Mutating an antibody Fv against a DNA binding protein

The target, a DNA binding protein or one domain of it: MAFHKEVIETIYKTVVICDKCGKEKVLNTGEPLTWEGHMNGALYHDYTFTEKGNGFETLCPDCQKEGVE

The starting Fv: VH: QVQLLQGGAGLLKPSETLSLTCAVYGGSVSDFRLSWIRQPPGKGLEWIGEISHDRRINYNPSLESRISISVDTSKNQVFLRVRFVTAADTAVYFCSGLGFDPEEEILVFIWGQGTMVTVSS VL: DIVMTQSPLSLPVTPGEPASISCRSSQSFQYFGGYTWLVWYLQKPGQAPHLLIYLVSKRASGVPGRFSGSGSGTDFTLKISRVEVEDVGVYYCMQHDQGRITFGQGTKLEIK

Structure prediction before any mutation:
Amino acid sequence: MAFHKEVIETIYKTVVICDKCGKEKVLNTGEPLTWEGHMNGALYHDYTFTEKGNGFETLCPDCQKEGVE
Amino acid sequence: QVQLLQGGAGLLKPSETLSLTCAVYGGSVSDFRLSWIRQPPGKGLEWIGEISHDRRINYNPSLESRISISVDTSKNQVFLRVRFVTAADTAVYFCSGLGFDPEEEILVFIWGQGTMVTVSS
Amino acid sequence: DIVMTQSPLSLPVTPGEPASISCRSSQSFQYFGGYTWLVWYLQKPGQAPHLLIYLVSKRASGVPGRFSGSGSGTDFTLKISRVEVEDVGVYYCMQHDQGRITFGQGTKLEIK
């Protein structure tokens, strides 16, 4: 009986990270998310994205409550 | 398919405590952000509060002093209590859920069937 | 507190004609190029609300293509390109942000 090994998949961990405190949430383990999947997963975890310059400021729920309305 | 099935008493006298349940079928209560929303007869929707999948709770500030939302993972249920009810609390009460499906990359929205609550004088 | 203001509150339409419903937020919640937590629901008589549009412009599964959402900043619009009889009911915009949910007052769409 012969045995064969091969690499069958590469697995990615997609995360969202708070720009203020560094708190991290894993959105998916498996295939990389598209930008829309990143957005939907992050919003599900109550992270927000606010335009800031050419990018975004990403905040976790706790850091949002510290902000000015 | 995930479903929300509601239960609890629907007829109350003023000053009593309203107690409602929302059971999750076909999924786990821990995978959803669960909200309570009410609608007085002939009026619009009013958000009562939310318990997130990581147990953070947010209440409508106008109701906060009288409400509590809790979850029992062993029963796969979320609960709403509203203390000191008056006729103004007469409404259809809904639970609703928000989930995330990473394979389809979509947000998932589900609603319970609603529970009519009447507060008599 | 955030206030969501819909207009019109009553919308009589003839089947086959377009309809447009406006929703205005008292505060701007622009998170990424129009990807705000702005949701549209339809509540048919005697039913729970059902999802039409989420994140301003994304149609929910099974929602006909005649429904579209747009807007940014504080101003958002739901459009129905050709109203059908089954579209009657009350339309709600809803905003979810910072752990809060706020509904508009509702727009009653009816056949004239």

Heavy and light chain residues carry the prefixes H: and L:, and target residues carry none. Numbering is sequential along each chain and follows no antibody scheme. All structures and binding effects here are computed, not measured.

The site centers on a helical stretch of the target, from W35 to H45. CDR-H3 lies along it, with H:F100 against L33, N40, G41 and Y44, and H:E105 hydrogen bonded to T34, G37 and N40. H:R33 and H:R56 form salt bridges with D46, and H:D54 with K25. The light chain covers M39 and L43 and reaches T48 and F49. Each mutant is built on the incumbent, the best design so far, and compared with it.

H:I106->T is predicted to be neutral. This CDR-H3 residue only grazes N40 as either isoleucine or threonine, so the added hydroxyl seems to have little to act on. The starting design stays.

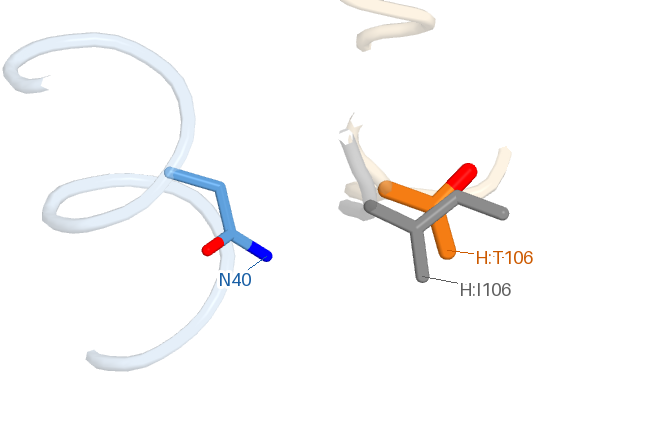
H:I106->T beside N40, with the old side chain in gray, the new one in orange and the target in blue. Throughout, dashed lines are the polar contacts of just the one model drawn; a bond that most other predictions lack is treated as absent in the text.

H:H53->L/H:N58->W scores level with the incumbent and is not kept. In CDR-H2, leucine still rests against Y44 and H45 but cannot make the histidine's hydrogen bond to H45, while tryptophan lies against K65, which asparagine hardly reached. H:R56 leaves P61 and gains a salt bridge with D62. The H:D54 bridge to K25 goes, as does the H:R33 bond to the Y44 backbone. Gains and losses may cancel.

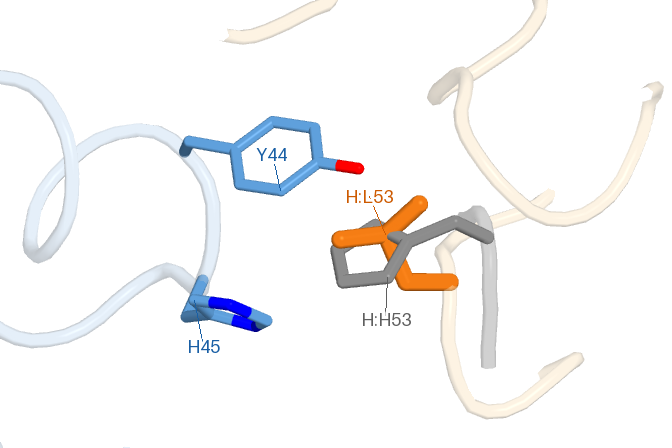
H:H53->L with Y44 and H45.

The calculation is also indifferent to H:G99->E/L:Y54->I, and the incumbent stands. The CDR-H3 glutamate skims Y44 as glycine did, and the framework isoleucine gives up only a faint contact with N40. Both positions appear peripheral.

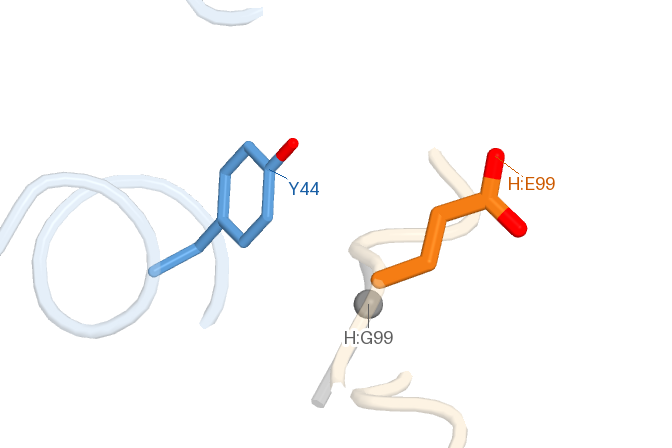
H:G99->E next to Y44.

H:R33->L/H:L107->I is predicted to destabilize the complex severely and is dropped. The mutant cannot be placed reliably on the target. The CDR-H1 arginine paired with D46, lay against Y44 and donated hydrogen bonds to the L43 and Y44 backbone, and leucine can supply neither charge nor donors. That is a plausible cause, but H:L107 sat against N40 and Y44, where a β-branched isoleucine may fit poorly, and the effects cannot be separated.

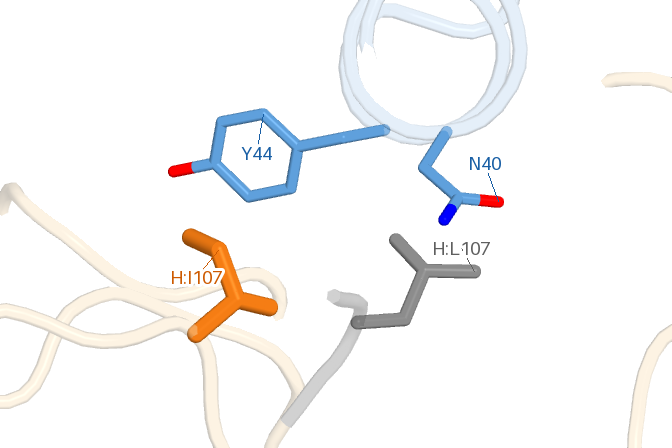
H:L107->I with N40 and Y44, the mutant superposed on the incumbent's pose.

H:F100->V is strongly disfavored by the calculation, again with no trustworthy binding mode, and is discarded. The phenyl ring spanned L33, N40, G41 and Y44, a patch where the glycine leaves room for a large flat group. Valine is hydrophobic too, but probably too short to fill it.

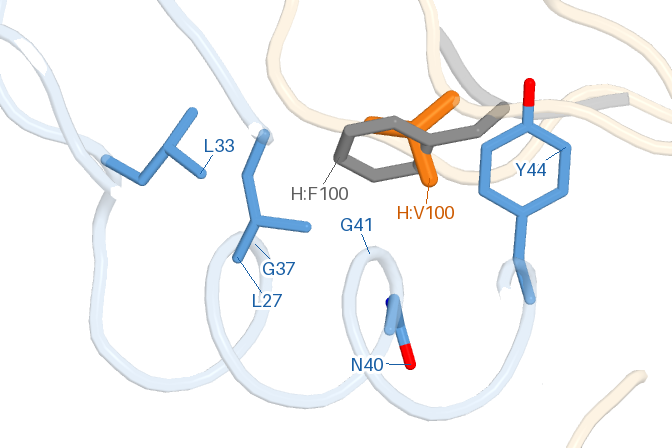
H:F100->V among L27, L33, G37, N40, G41 and Y44.

L:G33->R scores far above the starting design and becomes the incumbent. The arginine itself only brushes E51, as glycine did, and forms no salt bridge. The changes are among its CDR-L1 neighbors: L:Q30 gains a backbone-to-backbone hydrogen bond with E51, L:F32 moves from M39 onto E51, and L:Y35 hydrogen bonds to W35. Replacing the flexible glycine may settle the loop in a shape that suits the target's strand.

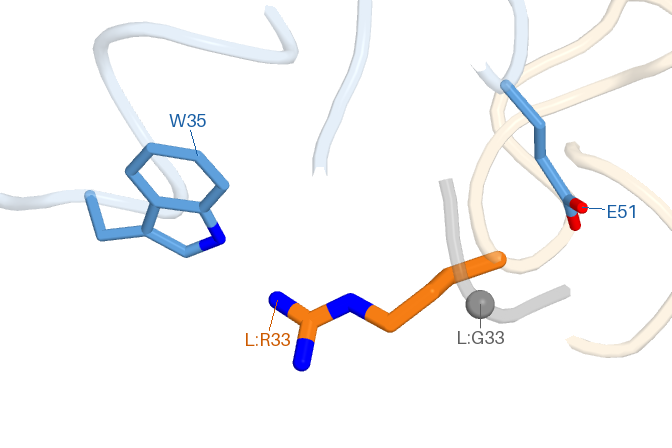
L:G33->R with W35 and E51.

H:D54->E is expected to reduce affinity sharply and is not kept. The longer CDR-H2 side chain retains the salt bridge with K25, so local contacts do not explain the result. The new contacts of L:Q30, L:F32 and L:Y35 all vanish, which suggests that the CDR-L1 arrangement is sensitive to distant changes.

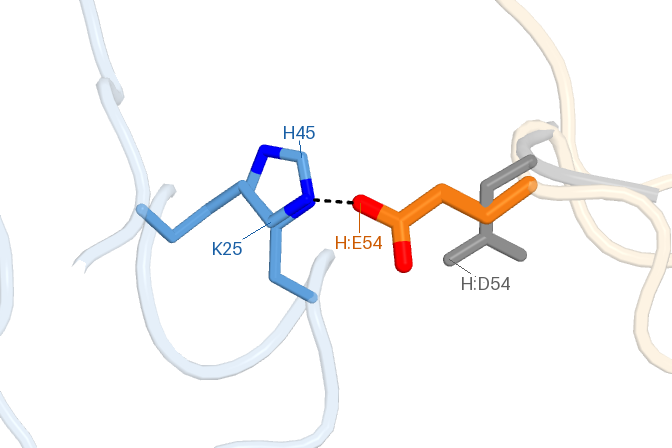
H:D54->E with K25 and H45.

L:H96->R/L:D97->L is predicted to stabilize the complex, and both CDR-L3 mutations join L:G33->R in the incumbent. Position 96 stays at the fringe of D46, and position 97 has no lasting target contact before or after. The gains lie elsewhere, with H:L98 settling against Y44 and L:F29 against T48. The pair may support neighboring loops, and its more positive charge may suit the nearby D46, but neither mutation can be credited alone.

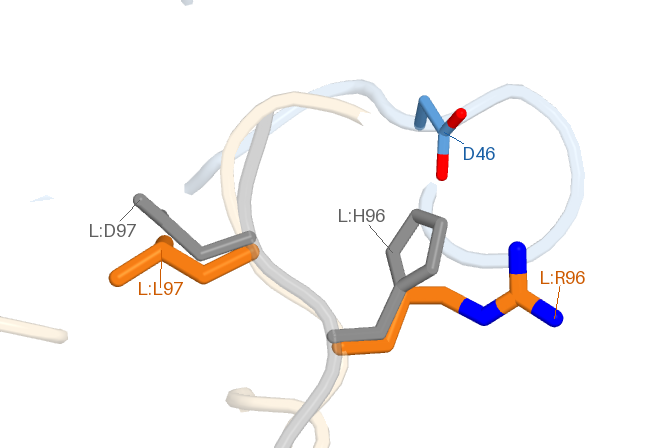
L:H96->R/L:D97->L near D46.

H:F100->N/L:F32->I scores far below the incumbent and is dropped. The small, polar asparagine holds only Y44, releasing L33, N40 and G41, and H:E105 loses L33 and its bond to the G37 backbone. L:F32 by now lies across F49, E51, G55 and F56. Isoleucine keeps the backbone bond to F49 and contact with F49 and F56, but misses E51 and G55. L:Y31 moves onto T48 and T50 as L:F29 leaves T48. Both lost rings probably matter, though this mutant cannot apportion the cost.

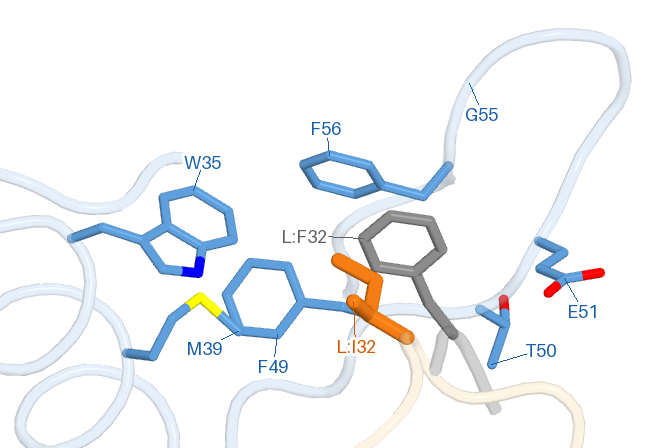
L:F32->I with W35, M39, F49, T50, E51, G55 and F56.

H:L98->Y/H:G99->V is predicted to be deleterious, and the incumbent stays. Tyrosine meets Y44 as leucine did, valine remains marginal to it, and H:F100 even adds G37. The contacts offer no explanation, although added bulk at the base of CDR-H3 might strain the loop.

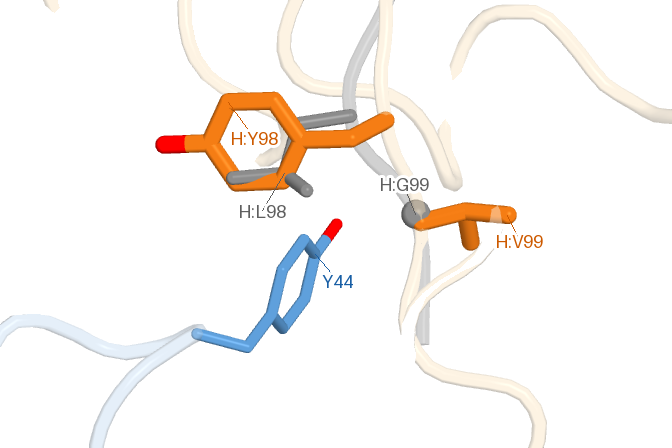
H:L98->Y/H:G99->V beside Y44.

The calculation disfavors L:F29->W/L:R33->V, which is set aside. Tryptophan loses the phenylalanine's hold on T48, while valine is as loosely tied to E51 as arginine was. L:F32 slips off E51 and G55, and L:Y35 off F49, despite new contacts from H:F100, L:Y31 and L:Q98. Either the larger ring or the β-branched valine could be unsettling CDR-L1.

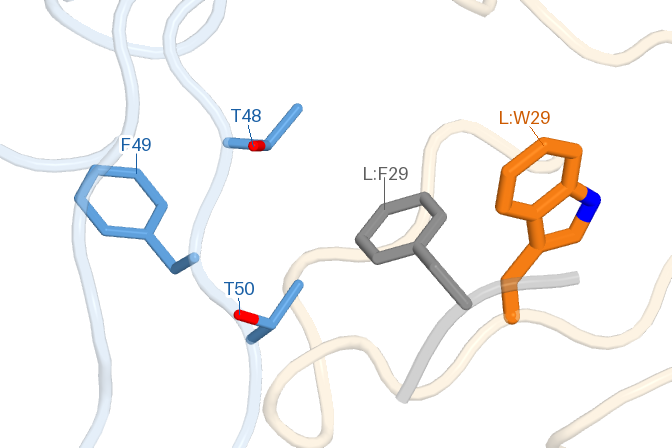
L:F29->W with T48, F49 and T50.

L:Y31->L is expected to reduce affinity and is not carried forward. Both side chains only skirt F49, T50 and E51. Yet L:F29 leaves T48, L:Y35 leaves F49 and H:L98 leaves Y44, with only an L:Q98 bond to the Q64 backbone in return. The tyrosine may help position its neighbors.

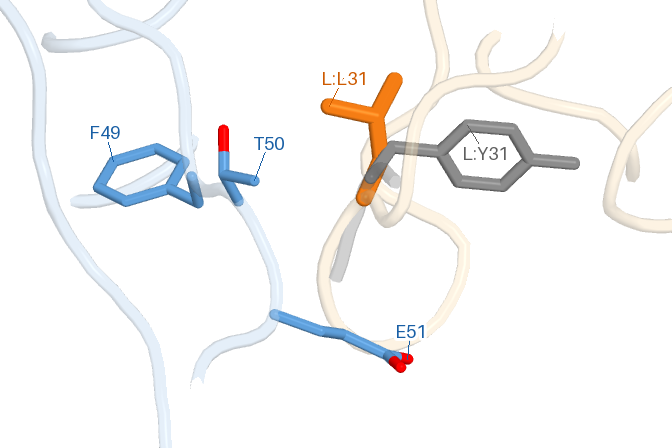
L:Y31->L with F49, T50 and E51.

H:I106->L scores about the same as the incumbent, which is retained. Leucine hardly reaches N40, and L:Y35 loses F49 at no evident cost. As with threonine, the position looks tolerant.

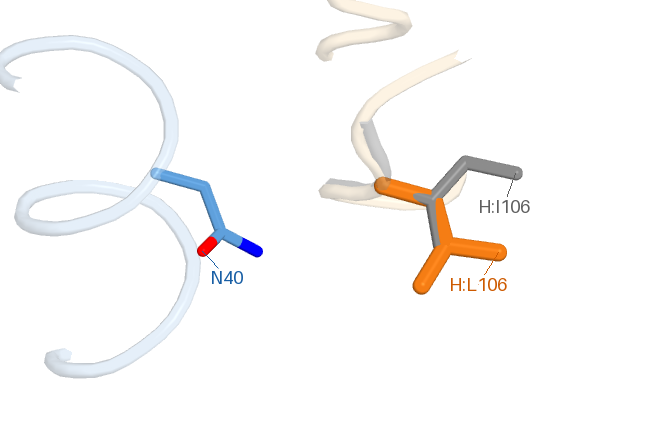
H:I106->L beside N40.

H:R33->K/L:R33->H is predicted to be neutral and is not adopted. Lysine reproduces the salt bridge with D46, the contact with Y44 and the bond to its backbone, suggesting that a long, positive donor suffices. Histidine remains marginal to E51, so arginine may not be essential in the light chain either. H:L98 loses Y44, L:Y35 loses F49 and L:W37 loses its bond to the L43 backbone, without a clear penalty.

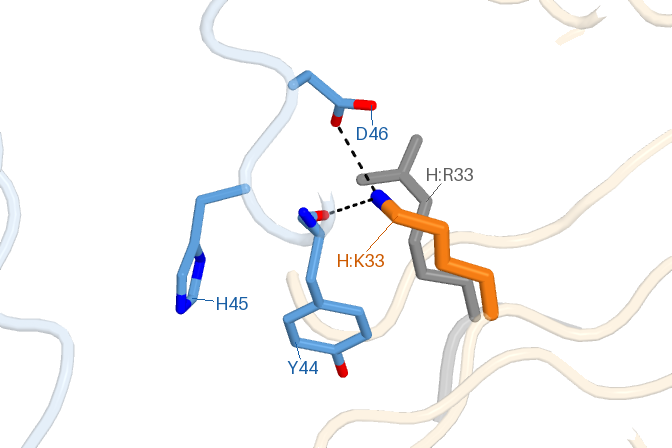
H:R33->K with Y44, H45 and D46.

L:F32->I on its own is predicted to destabilize the complex and is discarded. Isoleucine still meets F49 and F56 but loses E51, G55 and the backbone bond to F49, and L:F29, L:Y35 and L:W37 also shed contacts. A broad ring seems to cover this surface better. The penalty is smaller than with H:F100->N included, implying that the asparagine has a cost of its own.

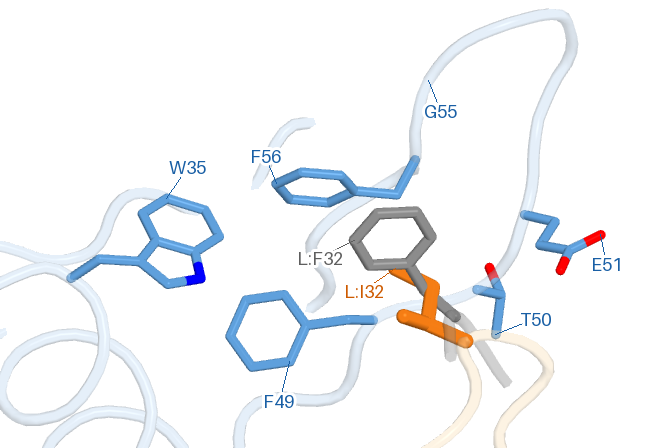
L:F32->I with W35, F49, T50, E51, G55 and F56.

The best design overall carries L:G33->R/L:H96->R/L:D97->L. It scores far above the start, and its interface is predicted with moderate confidence.

Its sequence: VH: QVQLLQGGAGLLKPSETLSLTCAVYGGSVSDFRLSWIRQPPGKGLEWIGEISHDRRINYNPSLESRISISVDTSKNQVFLRVRFVTAADTAVYFCSGLGFDPEEEILVFIWGQGTMVTVSS VL: DIVMTQSPLSLPVTPGEPASISCRSSQSFQYFRGYTWLVWYLQKPGQAPHLLIYLVSKRASGVPGRFSGSGSGTDFTLKISRVEVEDVGVYYCMQRLQGRITFGQGTKLEIK

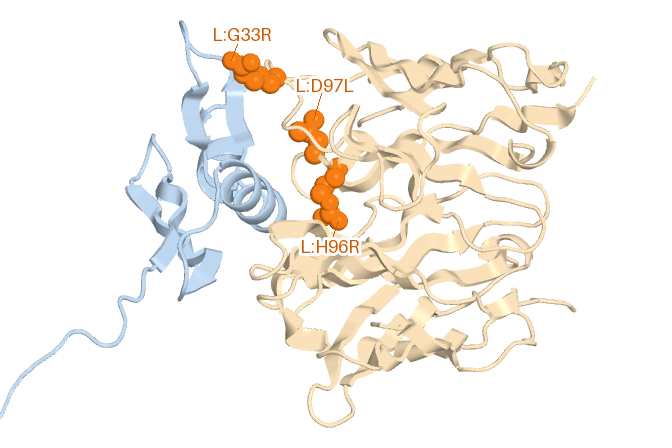
The final complex, with the target in pale blue, the binder in pale orange and the side chains that differ from the start as orange spheres.

Against this target, the predictions favor a large aromatic at H:100 to cover L33, N40, G41 and Y44, and a long, positive side chain at H:33 to pair with D46 and bond to the Y44 backbone. H:E105, never mutated, ties CDR-H3 to T34, G37 and N40. On the light chain they favor phenylalanine at L:32 across F49, E51, G55 and F56, and tyrosine at L:31, in a loop that makes backbone bonds with F49 and E51 while L:Y35 and L:W37 cover L43.

The predicted gains come from residues that scarcely touch the target: arginine in place of glycine at L:33, where histidine may also serve, and the arginine and leucine pair at L:96 and L:97. H:106 accepts either replacement tried. The calculation argues against shrinking the rings at H:100, L:31 or L:32, enlarging H:98 and H:99 together, and lengthening H:D54 to glutamate, even though that preserves its salt bridge.